# Mutations in a nanobody against an oyster cystatin domain-containing protein

Target, a cystatin domain-containing protein from Ostreidae: MNGQGVIALAFLLAVVSQAQGQGRGVPGGLSEQQMAGPGEQALVAKSRKEIIRRLPSWFDRPVGPFKALTYRTQTVAGTNYFIKVEIQEPRPRFIHVRINATLNNRSKVGGVKVARQYDPILYF

Starting nanobody, numbered sequentially along the chain: QVQLVESGGALVQPGGSLRLSCAASGFTFSSYTSRWYRQAPGKEREWVAGMSSKGDYTSYEDSVKGRFTISRDDARNTVYLQMNSLKPEDTAVYYCNVYRGDEYWGQGTQVTVSS

Folding the sequences together gives this model.
Amino acid sequence: MNGQGVIALAFLLAVVSQAQGQGRGVPGGLSEQQMAGPGEQALVAKSRKEIIRRLPSWFDRPVGPFKALTYRTQTVAGTNYFIKVEIQEPRPRFIHVRINATLNNRSKVGGVKVARQYDPILYF
Amino acid sequence: QVQLVESGGALVQPGGSLRLSCAASGFTFSSYTSRWYRQAPGKEREWVAGMSSKGDYTSYEDSVKGRFTISRDDARNTVYLQMNSLKPEDTAVYYCNVYRGDEYWGQGTQVTVSS
């Protein structure tokens, strides 16, 4: 019977870099970089059509599946999410997307940048 | 349960060749995009080669084009990386990677190119 499960204390050791991320020329600054979770993955997934529409015409289509990798946030009238996204293809491609999320569970794509794998997430 | 196991890493001299293998259990490679990555000490993990799930498209990082070949044996459920004309800068731990929404990694195999 028993041998019961213990409450898993999910201690989040997101102790990465500490530096209070005040980006140069960015009012309010961006948060420290964080690993994307299900929430950020859901944001990019539901924004897929708009993200693809904002890609430059030279960006080859069709576009593979999106995987959110890392992100930073900025407090605005809501939250701006700056998300590094891998496009899952045999040769991986990378983009940075800005998505504004409101408390009403609405979100809107505010920008898309083509990026390289190790480009830092910066304000745009 | 899904597992990827790389093998074939070794110490070789410059100009030599190796074939790395990545055996899968718990899924079939034909359903996934397959990739090889490598990571040299103190550096970020970098993409090396990839193959579409159908196996009809492959792509390579520029520094390995013409020297490395990704291939797949569906009967053995194994992906390979044939590495020819090896150079000291190819020294790294090599990782097998697959994805189709879900993503899986092997444990890595060490390749050392040194005289």

Every structure and effect described here was predicted by computation rather than measured.

1. The mutations G50R and Y99R together were predicted to impair binding severely relative to the starting design, which remained the reference. Binder G50, in CDR2, had only grazed target P90, while Y99, in CDR3, had rested against target Q88. The double mutant could not be placed reliably on the target. An arginine may have been too bulky for the glycine site, but the effects of the two mutations could not be separated.

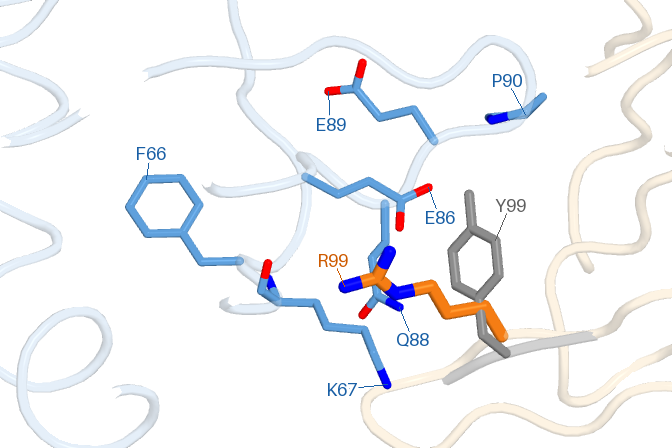
Y99R laid onto the earlier design's pose near target F66, K67, E86, Q88, E89 and P90, with the old side chain gray, the new one orange and target residues blue. Each close-up shows one of several predicted models, with close polar atoms joined by dashes; the text counts only contacts that most of the models share.

2. R35S, in CDR1, caused a large loss of predicted binding. The arginine had formed a salt bridge with target E86, hydrogen-bonded to the backbone of target E89 and lain against target P92. With serine, no dependable binding mode emerged. A short, neutral side chain presumably could supply neither the reach nor the charge that these interactions required.

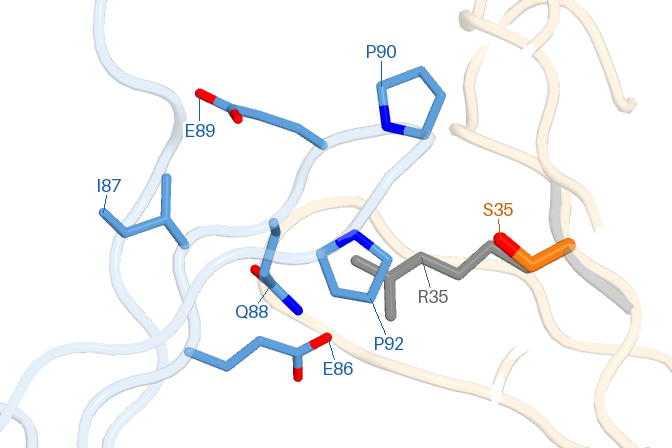
R35S superimposed on the earlier design's pose, with target E86, I87, Q88, E89, P90 and P92.

3. Combining Y57E with G101S was predicted to impair binding greatly. In the reference, the CDR2 residue Y57 leaned on target P90, and G101 in CDR3 made marginal contact with target Q88. The mutant's position was too uncertain for new contacts to be assigned. Glutamate is generally a poor partner for a nonpolar proline ring, although either mutation could have caused the loss.

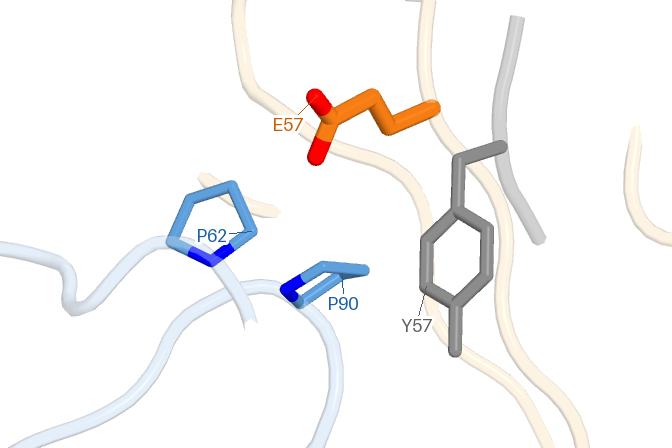
Y57E, shown with target P62 and P90.

4. E103D, in CDR3, was predicted to improve binding greatly, and this design became the reference. The glutamate had formed a salt bridge with target K67 but had also lain near the negative charge of target E86. Aspartate, shorter by a methylene group, kept the bridge, packed against the lysine and no longer approached E86. Binder R35 also gained a hydrogen bond to the backbone of target I87. Shortening the acid probably relieved a repulsion while preserving the attraction.

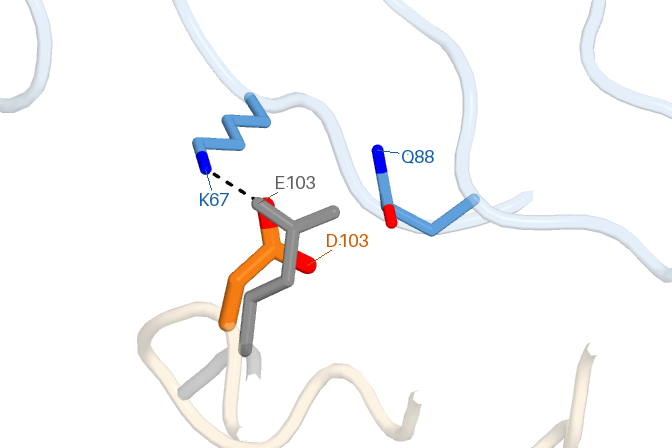
E103D, shown with target K67 and Q88.

5. Predicted binding fell sharply with Y57F. The tyrosine had packed against target P90, and phenylalanine retained the aromatic ring, yet the mutant adopted no trustworthy orientation on the target. No hydrogen bond to the target had involved the lost hydroxyl group, so the contacts did not explain the result.

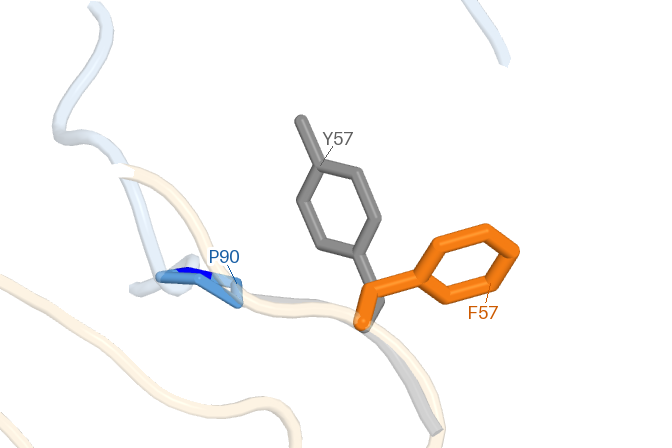
Y57F laid onto the earlier design's pose beside target P90.

6. G50W was predicted to impair binding heavily. The glycine had made only glancing contact with target P90, and with tryptophan in its place the arrangement of the complex became uncertain. Taken with the arginine in design 1, this suggested that binder position 50 had little room for a large side chain.

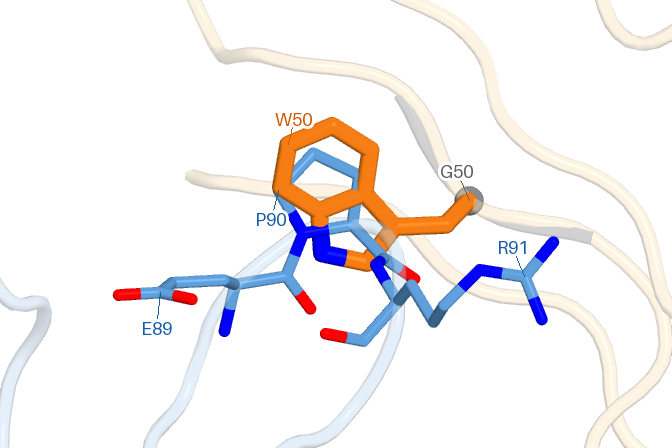
G50W superimposed on the earlier design's pose, with target E89, P90 and R91.

7. The CDR3 mutations Y99W and D102T were together predicted to improve binding, and both joined E103D in the new reference. In the preceding reference, binder Y99 had contacted target P65, K67 and Q88 and hydrogen-bonded to the backbone of target F66. Tryptophan kept K67 and Q88, gave up P65 and the hydrogen bond, and reached Q41 in a target helix. Binder D102 had brushed target K67, whereas T102 made no persistent contact. The broader indole ring may have covered this surface better, but neither mutation was tested alone.

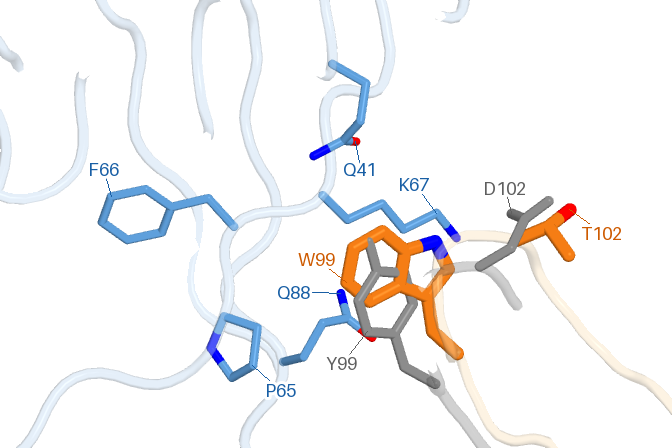
Y99W and D102T, shown with target Q41, P65, F66, K67 and Q88.

8. M51I, in CDR2, left predicted binding essentially unchanged and was not retained. Methionine and isoleucine alike only skimmed target P90. The neighbouring binder residue S52 came to rest against that proline, with no evident benefit. Position 51 seemed to tolerate this hydrophobic exchange because it contributed little to the interface directly.

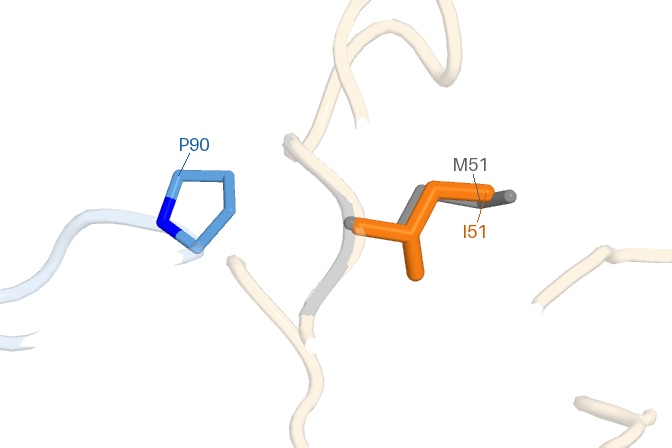
M51I beside target P90, with the old binder laid onto the new pose.

9. Y57L was predicted neither to improve nor to impair binding appreciably, and the reference kept its tyrosine. Leucine made lighter contact with target P90 than the ring had, while binder S59 gained packing against the proline and may have compensated. An aromatic residue at position 57 thus appeared dispensable in this background, which left the loss with phenylalanine in design 5 unexplained.

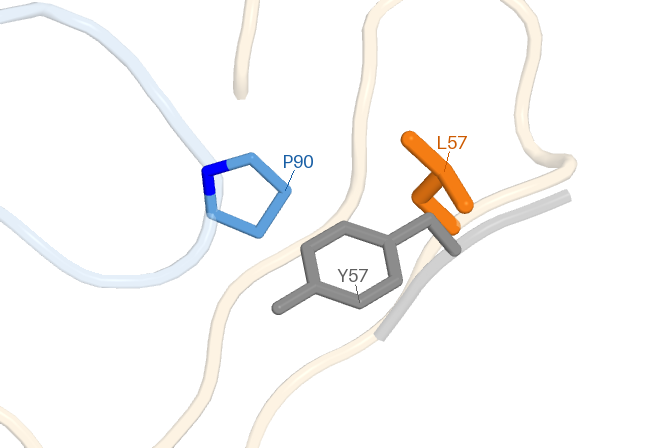
Y57L, shown with target P90.

10. A design carrying R35Y and S59F was predicted to bind far more weakly. In the reference, binder R35 paired with target E86, hydrogen-bonded to the target backbone at I87 and E89, and lay against Q88 and P92. Binder S59, in CDR2, hydrogen-bonded to target R91. The mutant gave no reliable complex. Tyrosine lacked the charge for the salt bridge and phenylalanine lacked a hydroxyl group, so both mutations may have contributed.

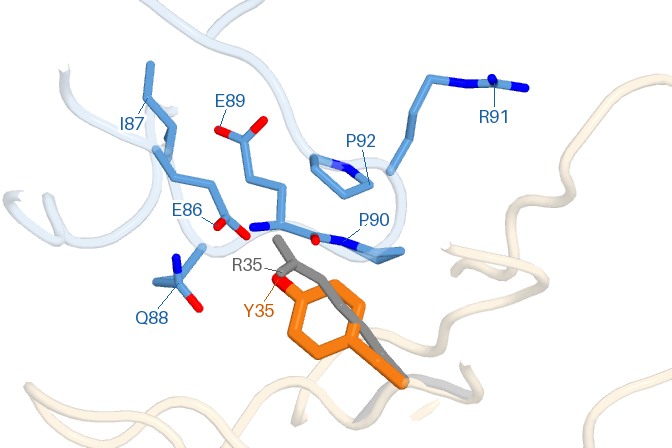
R35Y laid onto the earlier design's pose, with target E86, I87, Q88, E89, P90, R91 and P92.

11. R35L alone was predicted to impair binding severely. Leucine offered an aliphatic surface but could not reproduce the arginine's salt bridge to target E86 or its hydrogen bonds to the target backbone, and the binder's placement became uncertain. Together with R35S, this implied that the value of the arginine lay largely in its guanidinium group.

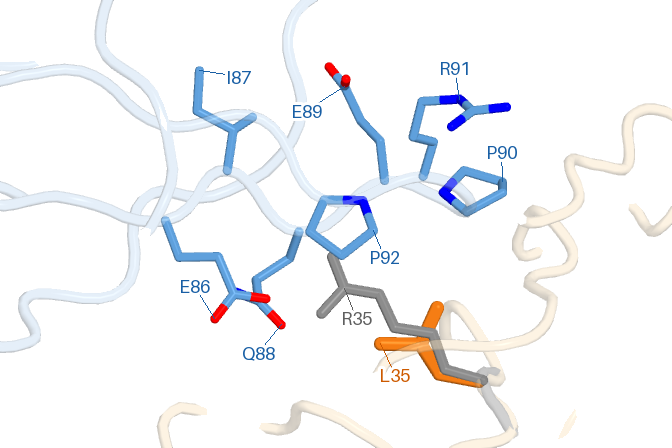
R35L superimposed on the earlier design's pose, with the target segment from E86 to P92.

12. With S59Y and W99T, predicted binding was greatly impaired. Binder Y59 lay against target P90 and R91 in place of the serine's hydrogen bond to R91. Binder T99 touched and hydrogen-bonded to target Q88 but lacked the tryptophan's contacts with Q41 and K67. The binder also shifted, and its R35 lost the backbone bond to target I87 and the contact with P92. The new interactions apparently did not offset these losses, which could not be assigned to either mutation alone.

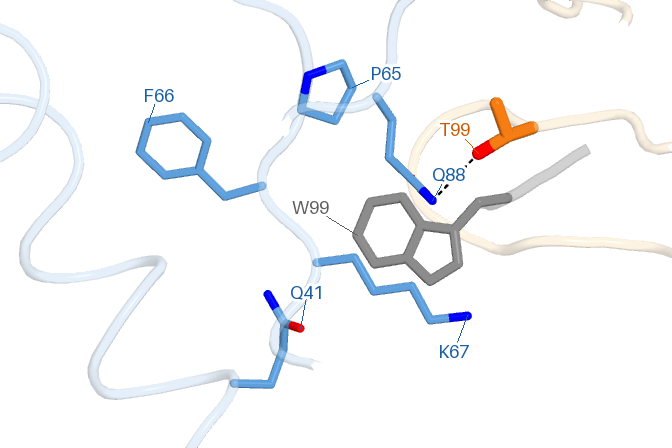
W99T, shown with target Q41, P65, F66, K67 and Q88.

13. Pairing R35H with Y57L was predicted to impair binding strongly. Histidine hydrogen-bonded to target Q88 and still met P92, but the salt bridge to E86 and the backbone bonds were gone. Binder L57 scarcely reached target P90. Elsewhere, binder T33 lost its packing with P90, binder S59 settled against target P90 and R91, and binder K65 no longer lay near the like charge of R91. Since Y57L alone had been neutral in this reference, the shorter and mostly uncharged histidine was the likely cause.

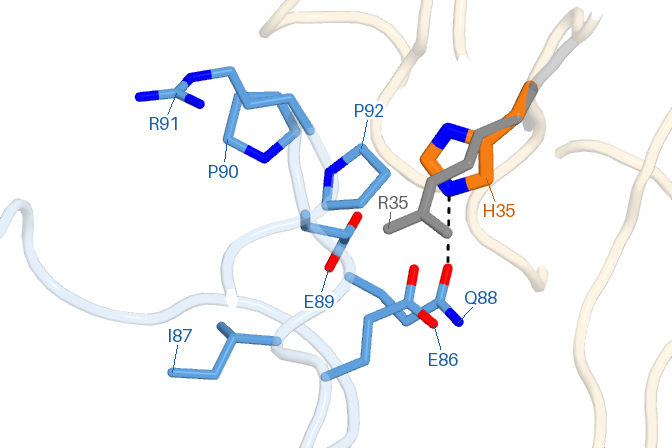
R35H, shown with target E86, I87, Q88, E89, P90, R91 and P92.

14. T58R and W99L together produced a large drop in predicted binding. In CDR2, T58 had made no lasting target contact, and R58 only grazed target P90. The binder moved, so that L99 met target L69 and F94 instead of Q41, K67 and Q88. Binder R35 exchanged its backbone bonds at target I87 and E89 for a bond at P90, while binder T33 and Y37 gained hydrogen bonds to target E89 and Q117, respectively. As in design 12, a shift accompanied removal of the tryptophan, suggesting, without isolating the effect, that a large ring helped to position the binder.

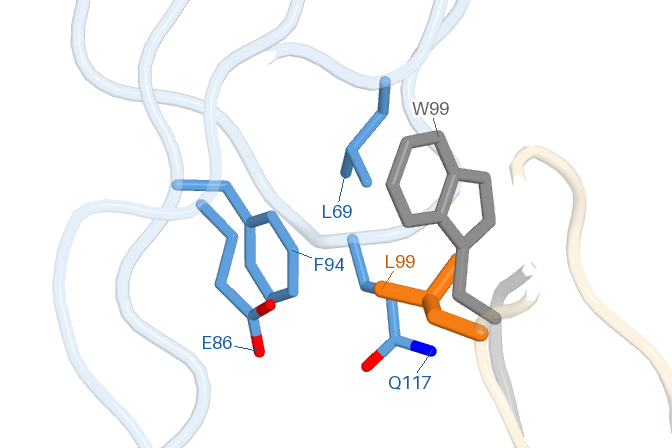
W99L near target L69, E86, F94 and Q117, with the old binder laid onto the new pose.

15. The combination of R35I and S59T was predicted to impair binding greatly. No credible arrangement of the complex was obtained. Threonine retained a hydroxyl group that might have served target R91 as the serine's had, but isoleucine had no polar group to offer target E86 or the adjacent backbone. Given the single mutants at position 35, loss of the arginine was probably sufficient, and the effect of S59T remained unknown.

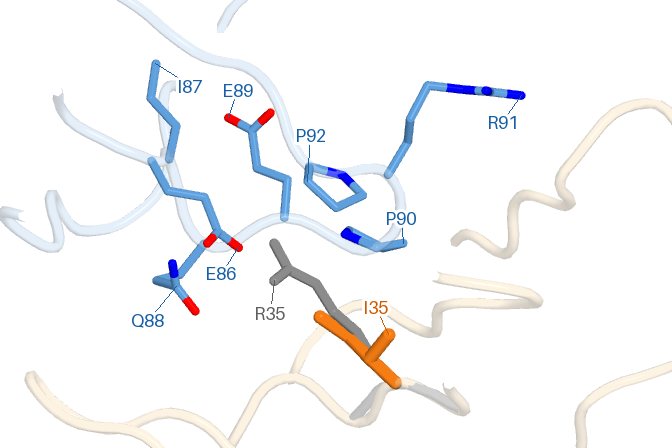
R35I laid onto the earlier design's pose, with target residues E86 through P92.

16. D103N weakened predicted binding by a wide margin. The aspartate's salt bridge with target K67 became a neutral side chain's hydrogen bond to the same lysine. Because asparagine is almost identical to aspartate in size and shape, the comparison pointed to the negative charge itself. With design 4, it suggested that binder position 103 was best served by a side chain both short and acidic.

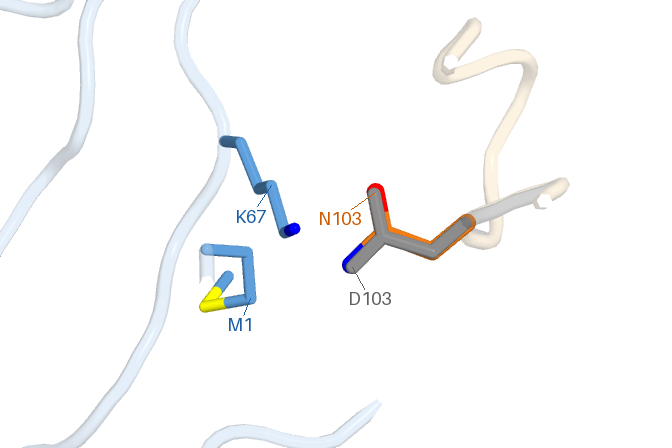
D103N with target M1 and K67, the old binder being laid onto the new pose.

17. The CDR2 mutations S52V and S59Y were jointly predicted to impair binding severely. Valine packed against target P90, which binder S52 had only brushed. Binder Y59 also lay on the proline, but the hydrogen bond to target R91 disappeared, as did the packing of binder Y57 against P90. The larger side chains may have competed for a small surface at the cost of a useful polar contact, although their individual effects were unresolved.

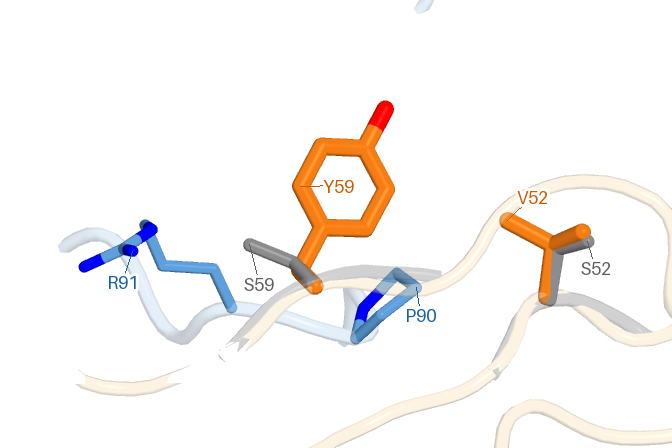
S59Y and S52V near target P90 and R91, with the old binder laid onto the new pose.

18. Introducing S52D with W99Q greatly impaired predicted binding. Binder S52 had been at the edge of target P90, and W99 had spanned target Q41, K67 and Q88. The mutant had no well-defined position on the target. A charge beside the nonpolar proline, the replacement of a broad ring by a flexible amide, or both could have been responsible.

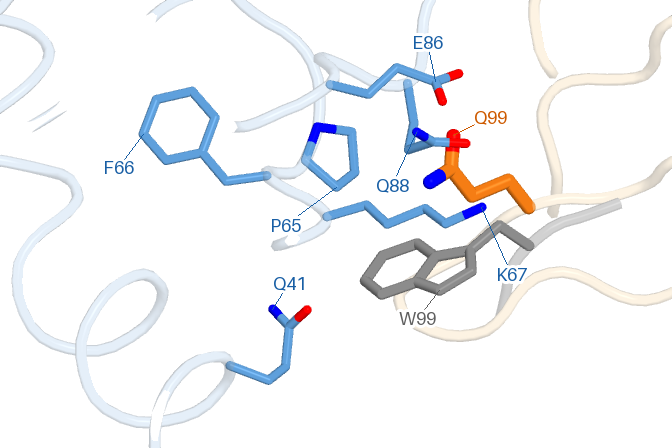
W99Q superimposed on the earlier design's pose, with target Q41, P65, F66, K67, E86 and Q88.

19. D56N, in CDR2, had no appreciable effect on predicted binding and was not carried forward. Neither aspartate nor asparagine made sustained contact with the target. The exchange that had been so costly at binder position 103 was probably tolerated here because the charge had no partner across the interface.

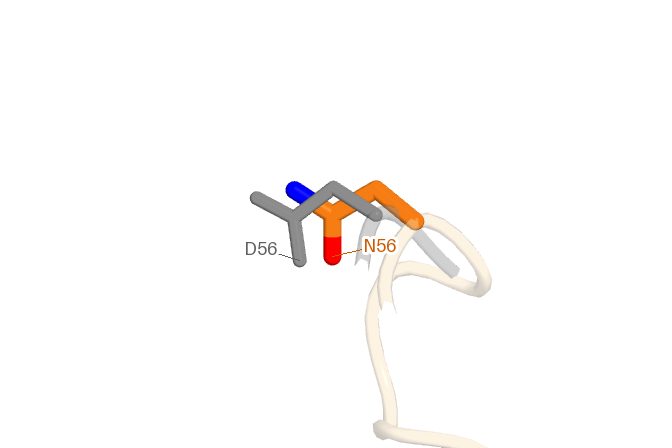
D56N, with no target residue close enough to be drawn.

The best design overall was design 7, which carried Y99W, D102T and E103D. Its interface was modelled with confidence, and it was predicted to bind far better than the starting nanobody.

Final sequence: QVQLVESGGALVQPGGSLRLSCAASGFTFSSYTSRWYRQAPGKEREWVAGMSSKGDYTSYEDSVKGRFTISRDDARNTVYLQMNSLKPEDTAVYYCNVWRGTDYWGQGTQVTVSS

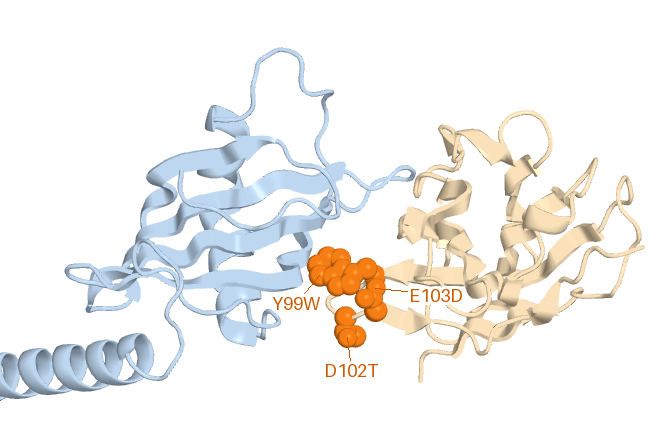
The whole final complex, with the target pale blue, the binder pale orange and the side chains that differ from the start shown as orange spheres.

The predictions favored a binder that engaged the target strand and loop from E86 to P92, together with target K67. Binder position 35 called for arginine, whose long, cationic side chain reached target E86 and the nearby backbone. Position 103 favored a short acid that paired with target K67 while staying clear of E86. Position 99 favored a large aromatic residue, and tryptophan, accompanied by T102, fared best. At position 59, the small hydroxyl-bearing serine suited target R91, although it was only ever replaced alongside other mutations.

Several unmutated binder residues completed the modelled interface: T33 against target Q88 to P90, framework W47 against target P90 to P92, the backbone of Y60 at target R91, and E44 at target Y118. M51I, D56N and Y57L were tolerated without gain, though the result with Y57F made position 57 an uncertain place for change. The predictions disfavored every tested replacement of R35, loss of the charge at position 103 and bulk at position 50. On the weaker evidence of paired mutations, they also disfavored aromatic residues at position 59 and nonaromatic ones at position 99.